Side-chain choices in a minibinder against a single-stranded DNA endonuclease

The target is a single-stranded DNA endonuclease from Alphaproteobacteria.

Target sequence: MILLPPSLRALLLINGAAETETDYVPVVKFFNPLGAGRWLVTEMDKDGDTLFGLADLGEPELGSFSLAEIEAVRLPLGLTIERDLHFATGFPLSVWAETARHTGSIAAAETLLKVIARRDGGGS

Starting minibinder sequence: MKLTPEEKERAAQRIVDAGLTEEAARAAVAALSGQDPSPEELEEFADWIIWLIDNKGRADPEVRRARQ

Here is the predicted structure of the unmutated complex.
């Protein structure tokens, strides 16, 4: 699996190069298939490695983290950190961060935000 | 101090009154309950959910402060 395909990398770099602070919708989600570890990513710095988003390694935190460090993770049975191919959201990063703060995790926040998104039968 | 069933039901009803189905409101309260919240934290969470419903989850200046 390619963790960060060229098209998503380009979007993250565009977001990271913006001159104004913007509350972007997360572009990509990474996860540990065997346990804790979720990352929602909105921006990449011009260095091509520093990502910005919401990281949850047991406690959700907004901040910067390294793509190379995520790519370097080796798990049992030859597993690695994966990109969630089914991740889609209309909620901006700030909504994710606040919801995760309340619920204690990105996983719980995701469950809740999906419920809220479905309340009007097709709305945002 | 654990939340009472009455406190949970009241928070769920606030969320229903704001526009979620009863099932969705109960799921929202359940998502918080794993954190052993205080009654105050439950009310803050309900306020947050109601705000999301009223604002359609759209970003605004106050929500964008999370980057600061």
């Amino acid at each position: 699996m390619i963790l960060l395909p060229p098209s998503l990398r380009a979007l993250l770099l565009i977001n990271g190069a913006a001159e104004t602070e913007t509350d972007y919708v997360p572009v990509v989600k990474f996860f540990n298939p065997l346990g804790a570890g979720r990352w929602l990513v909105t921006e990449m710095d011009k260095d091509g490695d520093t990502l910005f988003g919401l990281a949850d390694l047991g406690e959700p935190e907004l901040g910067s983290f390294s793509l190379a460090e995520i790519e370097a993770v080796r798990l049992p049975l030859g597993l690695t950190i994966e990109r969630d191919l089914h991740f889609a959201t209309g909620f901006p990063l700030s909504v994710w961060a606040e919801t995760a703060r309340h619920t204690g995790s990105i996983a719980a926040a995701e469950t809740l935000l999906k419920v809220i998104a479905r309340r009007d039968g097709g709305g945002s | 101090m654990k939340l009472t069933p009455e406190e949970k039901e009241r928070a769920a009803q606030r969320i229903v009154d704001a526009g979620l189905t009863e099932e969705a409101a109960r799921a929202a309260v359940a998502a918080l309950s794993g954190q052993d919240p205080s009654p105050e934290e439950l009310e803050e969470f309900a306020d947050w959910i109601i705000w999301l419903i009223d604002n359609k989850g759209r970003a605004d200046p106050e929500v964008r402060r999370a980057r600061q």

The structures and binding effects described here, however plausible, are computed predictions and have not been measured.

The first variant carries V63L, A66W and R67Y in helix 4 of the binder, and its predicted affinity is about the same as that of the starting design. Originally V63 only grazes target D23 and S94, A66 grazes target L62, and R67 has no consistent partner. The variant cannot be placed reliably on the target, so what the new side chains touch is unknown. The starting design remains the incumbent, the best design so far and the one on which the next variant is built.

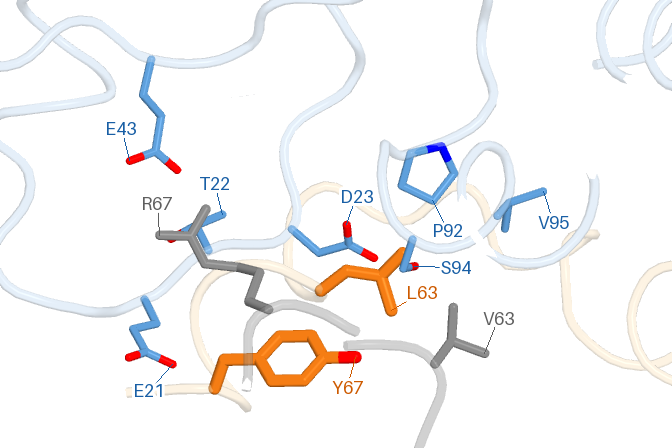
R67Y and V63L laid onto the incumbent's pose near target D23, P92 and S94, with old side chains in gray, new ones in orange and target residues in blue. In every panel, a dashed line is a polar contact in that particular model; some don't hold up in repeat predictions, and the text doesn't count them.

I53V, in binder helix 3, leaves the modelled interaction essentially unchanged. Isoleucine only brushes target R119, whereas valine, though a carbon smaller, rests against it. The closer contact brings no evident advantage, and the mutation is not kept.

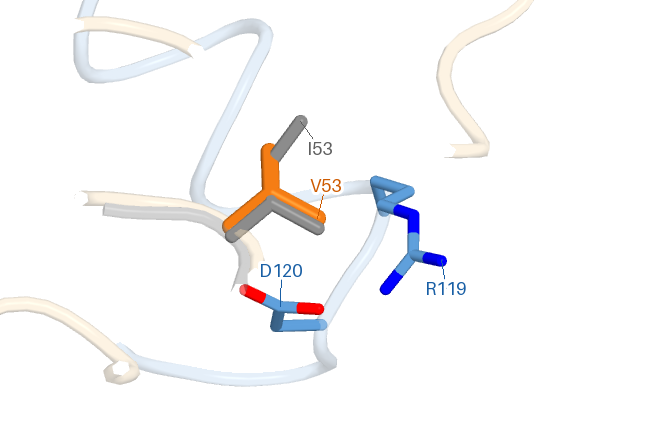
I53V beside target R119 and D120.

The combination of Q35G, W48V and R67K is predicted to impair binding. In the incumbent, Q35 in helix 2 lies against target T103 and G104, while W48 in helix 3 covers target V95, E98 and H102 and forms a hydrogen bond with T99. Binder R67 makes no lasting contact. The variant has no dependable pose, but glycine and valine plausibly give up much of this packing, and glycine may also loosen its helix. The loss cannot be assigned to any one mutation, and all three are discarded.

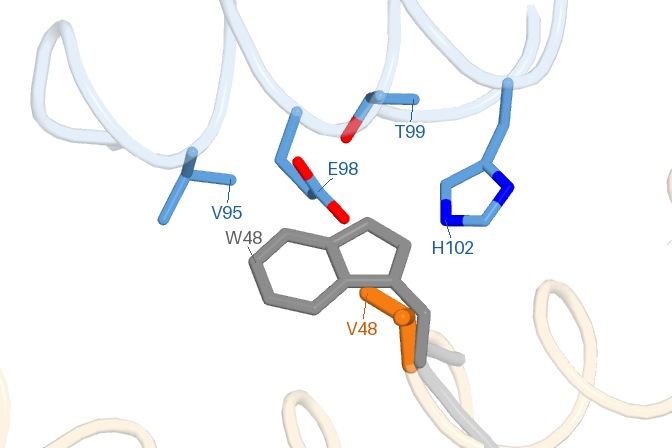
W48V laid onto the incumbent's pose, with target V95, E98, T99 and H102.

With A24K in binder helix 2, predicted affinity holds about level. Alanine scarcely reaches target V115. In a shifted pose, lysine lies along V115 and donates a hydrogen bond to the backbone of target R118. The cost of ordering a flexible side chain and drawing it out of water may offset these contacts. The incumbent keeps A24.

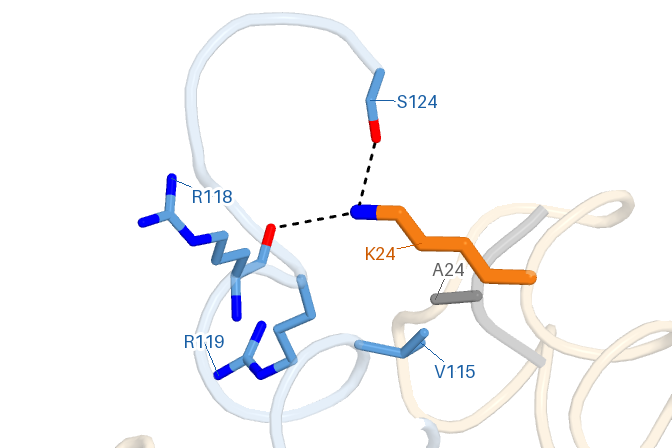
A24K with target V115, R118 and R119.

When G19D, W48N and I53Q are introduced together, the modelled interaction gets weaker. Binder G19, in a loop, and I53 have only glancing contact with target R119, whereas W48 is well seated on the target helix bearing V95 and H102. Exchanging its broad ring for a small polar amide is a likely cause, although the mutations are not separated and the variant's placement is uncertain. None is carried forward.

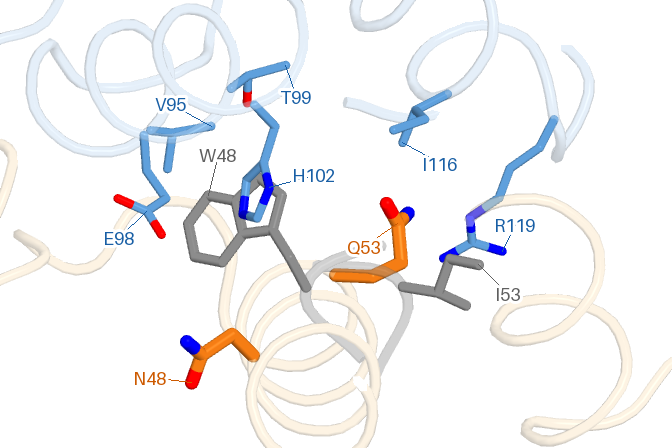
W48N and I53Q laid onto the incumbent's pose, with target V95, H102, I116 and R119.

L52A, in binder helix 3, is predicted to diminish binding. Leucine spans target V95 and I116, hydrophobic residues that are distant in sequence but close in the fold. No reliable pose emerges for the variant, though alanine's methyl group is presumably too short to fill the same space. L52 stays.

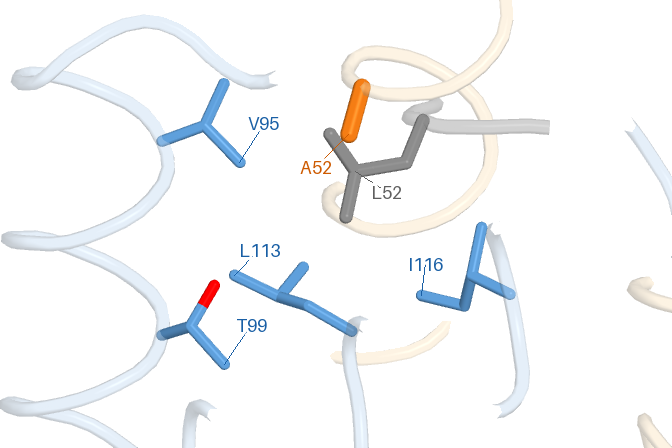
L52A among target V95, T99, L113 and I116.

The mutation W48F makes little difference to predicted affinity. Phenylalanine gives up tryptophan's contact with target V95 and its hydrogen bond to T99, but sits against E98, T99 and H102. The binder also shifts, so that its E44 forms a salt bridge with target R101 and touches H102. This suggests that an aromatic ring here matters more than the hydrogen bond, although the new E44 contacts may be compensating. The incumbent retains W48.

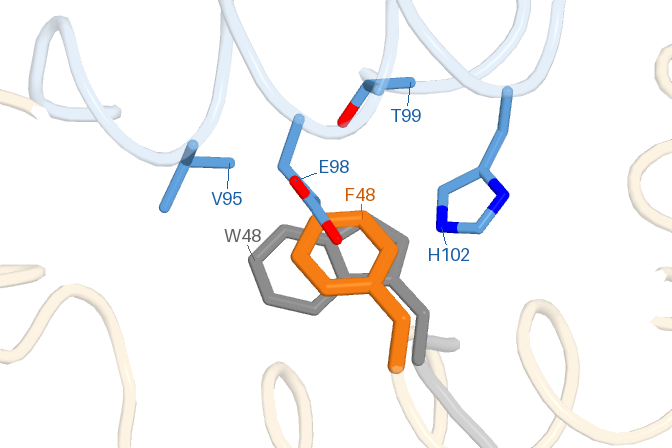
W48F with target V95, E98, T99 and H102.

For the variant combining L20F, I49W and L52F, predicted affinity decreases. In the incumbent, loop residue L20 leans on target R119, I49 in helix 3 meets target L112 and I116, and L52 meets V95 and I116. The replacements are all hydrophobic, but their rigid rings may not fit where aliphatic chains do. With no trustworthy pose, it is unclear which is responsible, and the set is dropped.

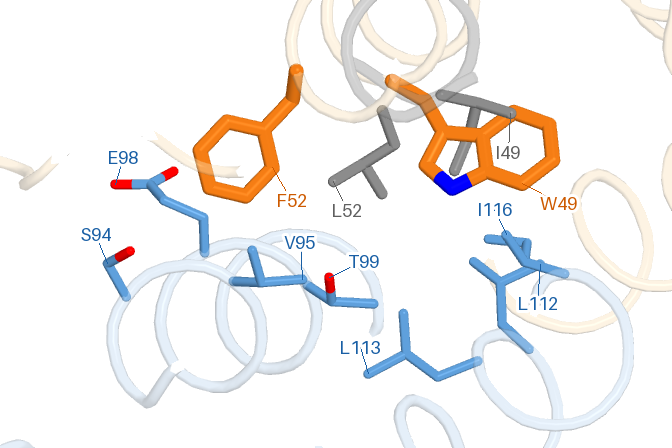
L52F and I49W near target V95, L112, L113 and I116.

K56Y, in binder helix 3, is predicted to boost binding. With lysine, this position makes only a backbone hydrogen bond to S124, the target's terminal residue. Tyrosine instead settles against target F91 and P92, in a loop, and V95 in the adjoining helix. A flat aromatic ring suits phenylalanine and proline neighbours, and covering this nonpolar patch probably explains the gain. The K56Y variant becomes the incumbent.

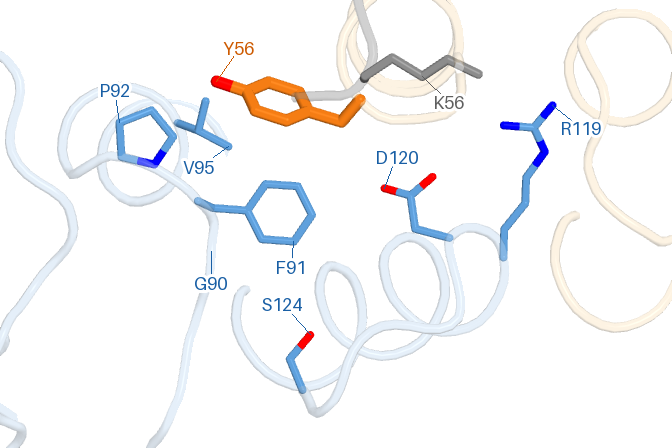
K56Y with target F91, P92, V95 and S124.

On this background, F45Q in binder helix 3 makes the modelled interaction weaker. Phenylalanine contacts both H102 and L112 of the target. In an altered pose, glutamine still touches H102 and adds a hydrogen bond to its backbone, but no longer reaches L112. The polar bond apparently does not repay the lost hydrophobic packing, and F45 is kept.

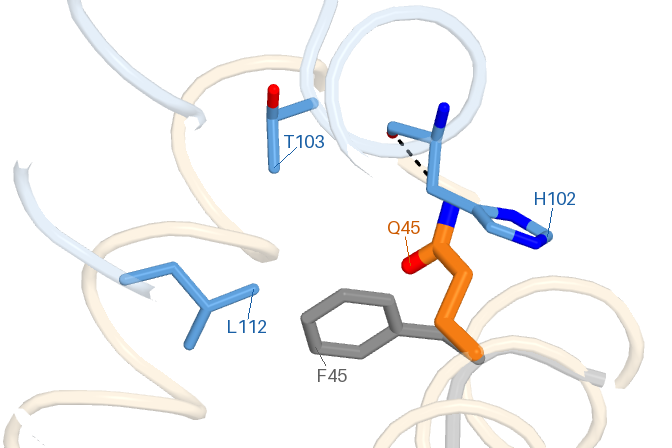
F45Q beside target H102, T103 and L112.

F45V, at the same position, is predicted to impair binding. Its contacts cannot be assigned with confidence, but a short, branched valine is unlikely to bridge target H102 and L112 as the ring does. Taken with F45Q, the result suggests that this site needs size as well as nonpolar character. The incumbent stands.

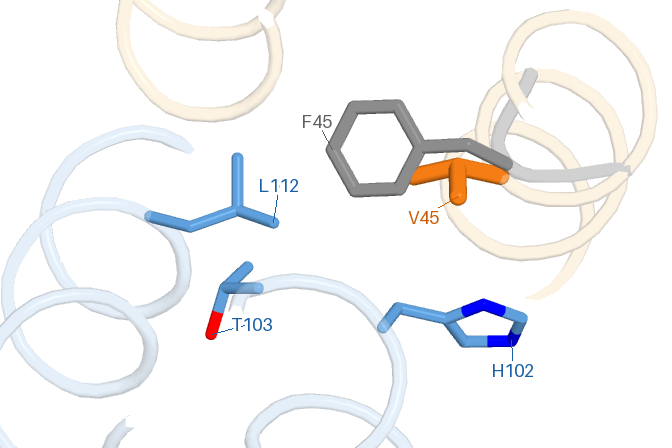
F45V beside target H102, T103 and L112.

With I49M in binder helix 3, predicted affinity increases. Isoleucine touches target L112 and I116, whereas methionine, after the binder repositions, touches only I116. The contacts alone do not explain the gain, though the flexible, unbranched chain may let the helix seat more comfortably. I49M joins K56Y in the incumbent.

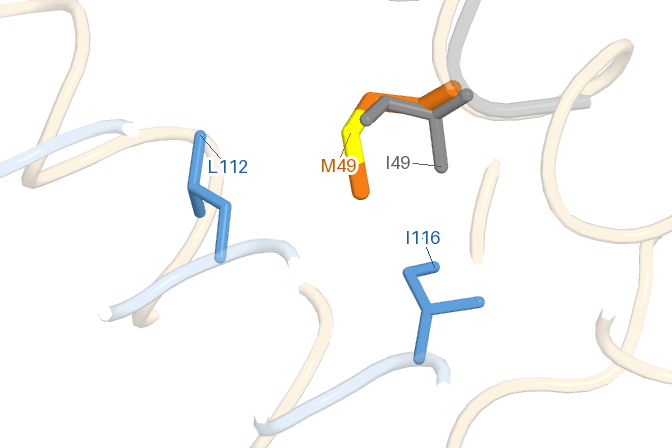
I49M with target L112 and I116.

L52Q is predicted to diminish binding sharply. In the current pose, binder L52 rests on target V95, and the glutamine variant finds no well-defined placement. Glutamine is close to leucine in size, but its amide would probably face nonpolar surface with little to satisfy its hydrogen bonds. Together with L52A, this points to a need for both bulk and hydrophobicity. Leucine is retained.

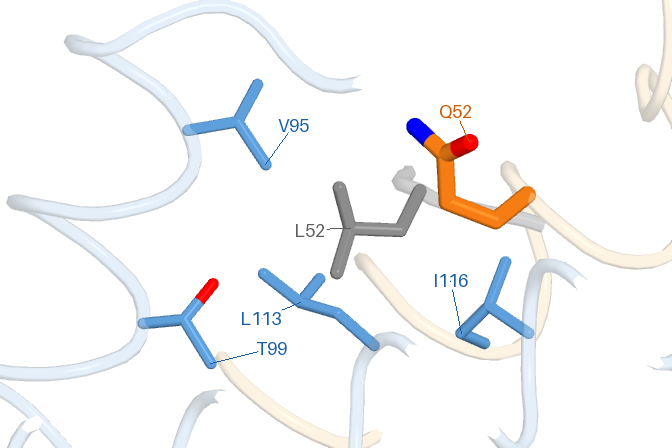
L52Q laid onto the incumbent's pose, among target V95, T99, L113 and I116.

The next variant combines A24K and A31I in binder helix 2 with R58L in the loop after helix 3, and the modelled interaction gets much stronger. K24 again replaces a marginal contact by lying along target V115 and bonding to the backbone of R118. Where A31 touched only target L112, I31 also reaches T103 and T111. R58 merely skimmed target R119, whereas L58 sits against I116. The pose shifts as well, giving binder E23 a salt bridge to target R118 and bringing M49 onto target L112.

Broader nonpolar coverage of the target helix that carries T111 to I116 is a reasonable explanation. A24K alone was neutral in the starting design, but this variant cannot divide the credit among its mutations. All three pass into the new incumbent.

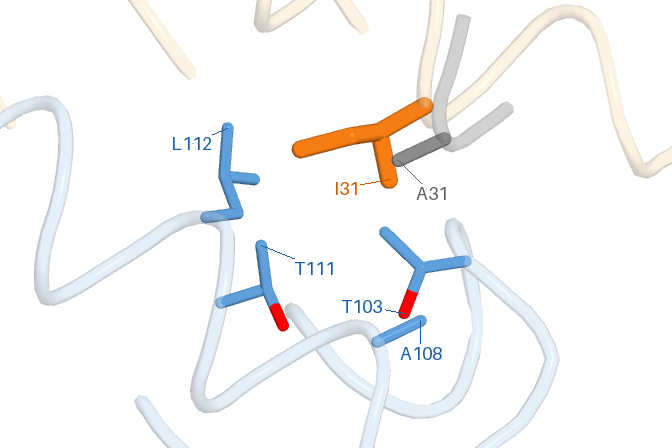
A31I with target T103, A108, T111 and L112.

Together, K24L, L32F and Q35S in binder helix 2 are predicted to impair binding severely. L24 cannot make lysine's hydrogen bond to target R118 and hardly meets V115. S35 loses glutamine's packing and backbone hydrogen bond at target T103, keeping only faint contact there and with H102. F32 lies against target H102, as leucine did. Elsewhere, binder L20 loses contact with target I116, and the E23 salt bridge disappears. Helix 2 seems to lose its hold at both ends, though the individual effects are unresolved. The incumbent is unchanged.

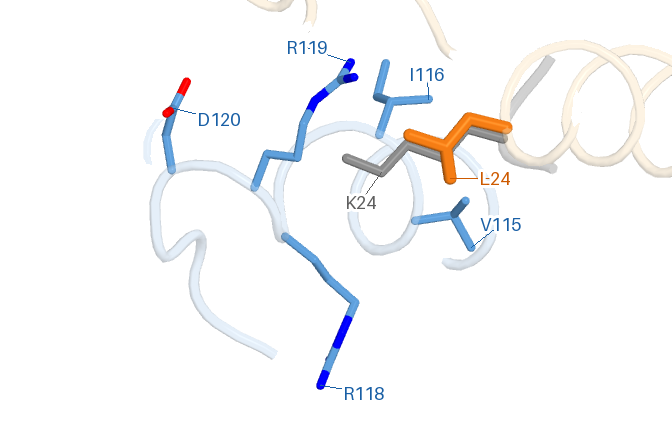
K24L near target V115, I116 and R118.

After A27L, also in binder helix 2, predicted affinity stays about where it was. Leucine makes full contact with target V115, which alanine only approaches. Binder K24 gains a salt bridge to target D120, while E23 loses its bridge to R118. These changes may cancel, or such salt bridges may simply contribute little. A27 remains.

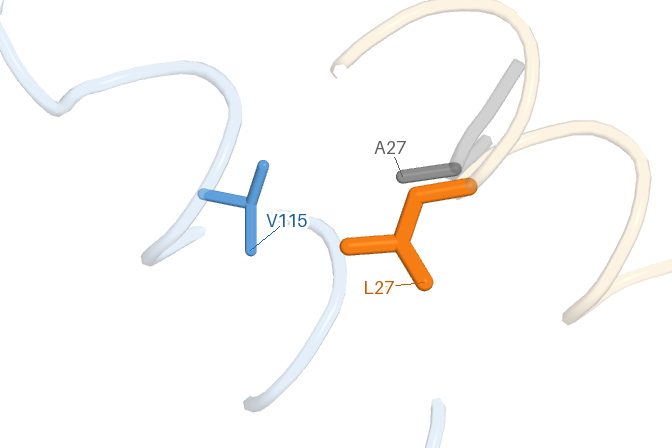
A27L beside target V115.

L58R restores the binder's original loop residue, and predicted affinity decreases steeply. Leucine's contact with target I116 is lost, and arginine finds no stable partner. The bridge from binder E23 to target R118 also goes, and added packing of W48 against target T99 does not make up the difference. This single reversion shows that L58 matters in the incumbent, probably because it covers the hydrophobic I116. It does not reveal how much K24 or I31 contributes. L58 is kept.

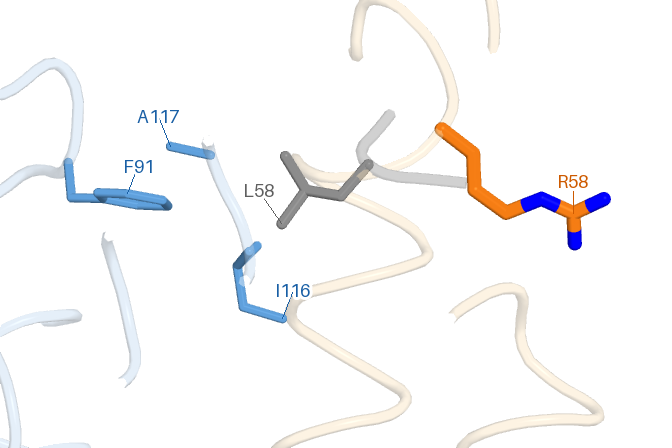
L58R with target F91, I116 and A117.

Y56W, in binder helix 3, leaves the modelled interaction about as strong as before. Tryptophan contacts the same target residues as tyrosine: F91, P92 and V95. The patch appears to accept either ring, with no reward for the larger one, so Y56 stays.

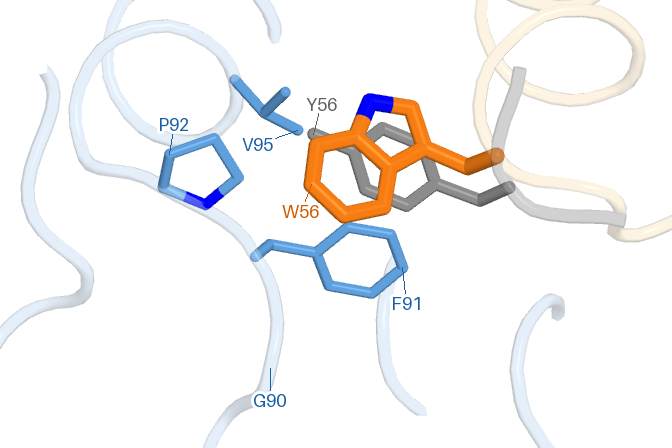
Y56W with target F91, P92 and V95.

The best design overall carries A24K, A31I, I49M, K56Y and R58L. It is predicted to bind far more strongly than the starting design, and its interface is modelled with confidence.

Final minibinder sequence: MKLTPEEKERAAQRIVDAGLTEEKARAAVAILSGQDPSPEELEEFADWMIWLIDNYGLADPEVRRARQ

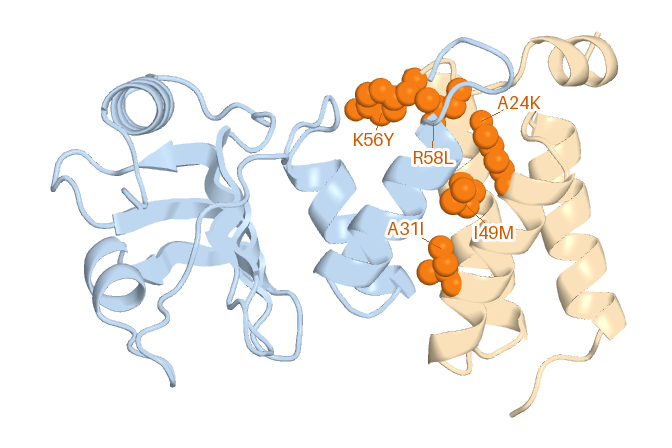
The whole final complex, with the target in pale blue, the binder in pale orange and the side chains that differ from the start as orange spheres.

Against this target, the predictions favor a binder that covers the largely nonpolar surface formed by F91, P92, V95, L112 and I116, along with the neighbouring H102. Binder helix 3 and the loop after it carry much of that interface. The favored side chains are phenylalanine at 45 against target H102 and L112, tryptophan or phenylalanine at 48 beside E98 and H102, methionine at 49 against L112 and I116, and leucine at 52 on V95. Tyrosine or tryptophan suits position 56, over target F91 and P92, and leucine suits 58, on I116.

Binder helix 2 completes the interface with I31 against target T103, T111 and L112, and L32 against H102. At its ends, the long polar side chains of K24 and Q35 reach the target backbone at R118 and T103. Support for these choices comes from combined mutations and is less certain.

The predictions disfavor small or polar residues at binder positions 45 and 52, lysine in place of the ring at 56, and arginine at 58. More tentatively, they argue against removing the ring at 48, shortening the side chains at 24 and 35, or placing aromatics at 20, 49 and 52 all at once. An extra hydrogen bond or salt bridge does not reliably raise predicted affinity, and the better-supported choice is a hydrophobic side chain shaped to fit the patch it faces.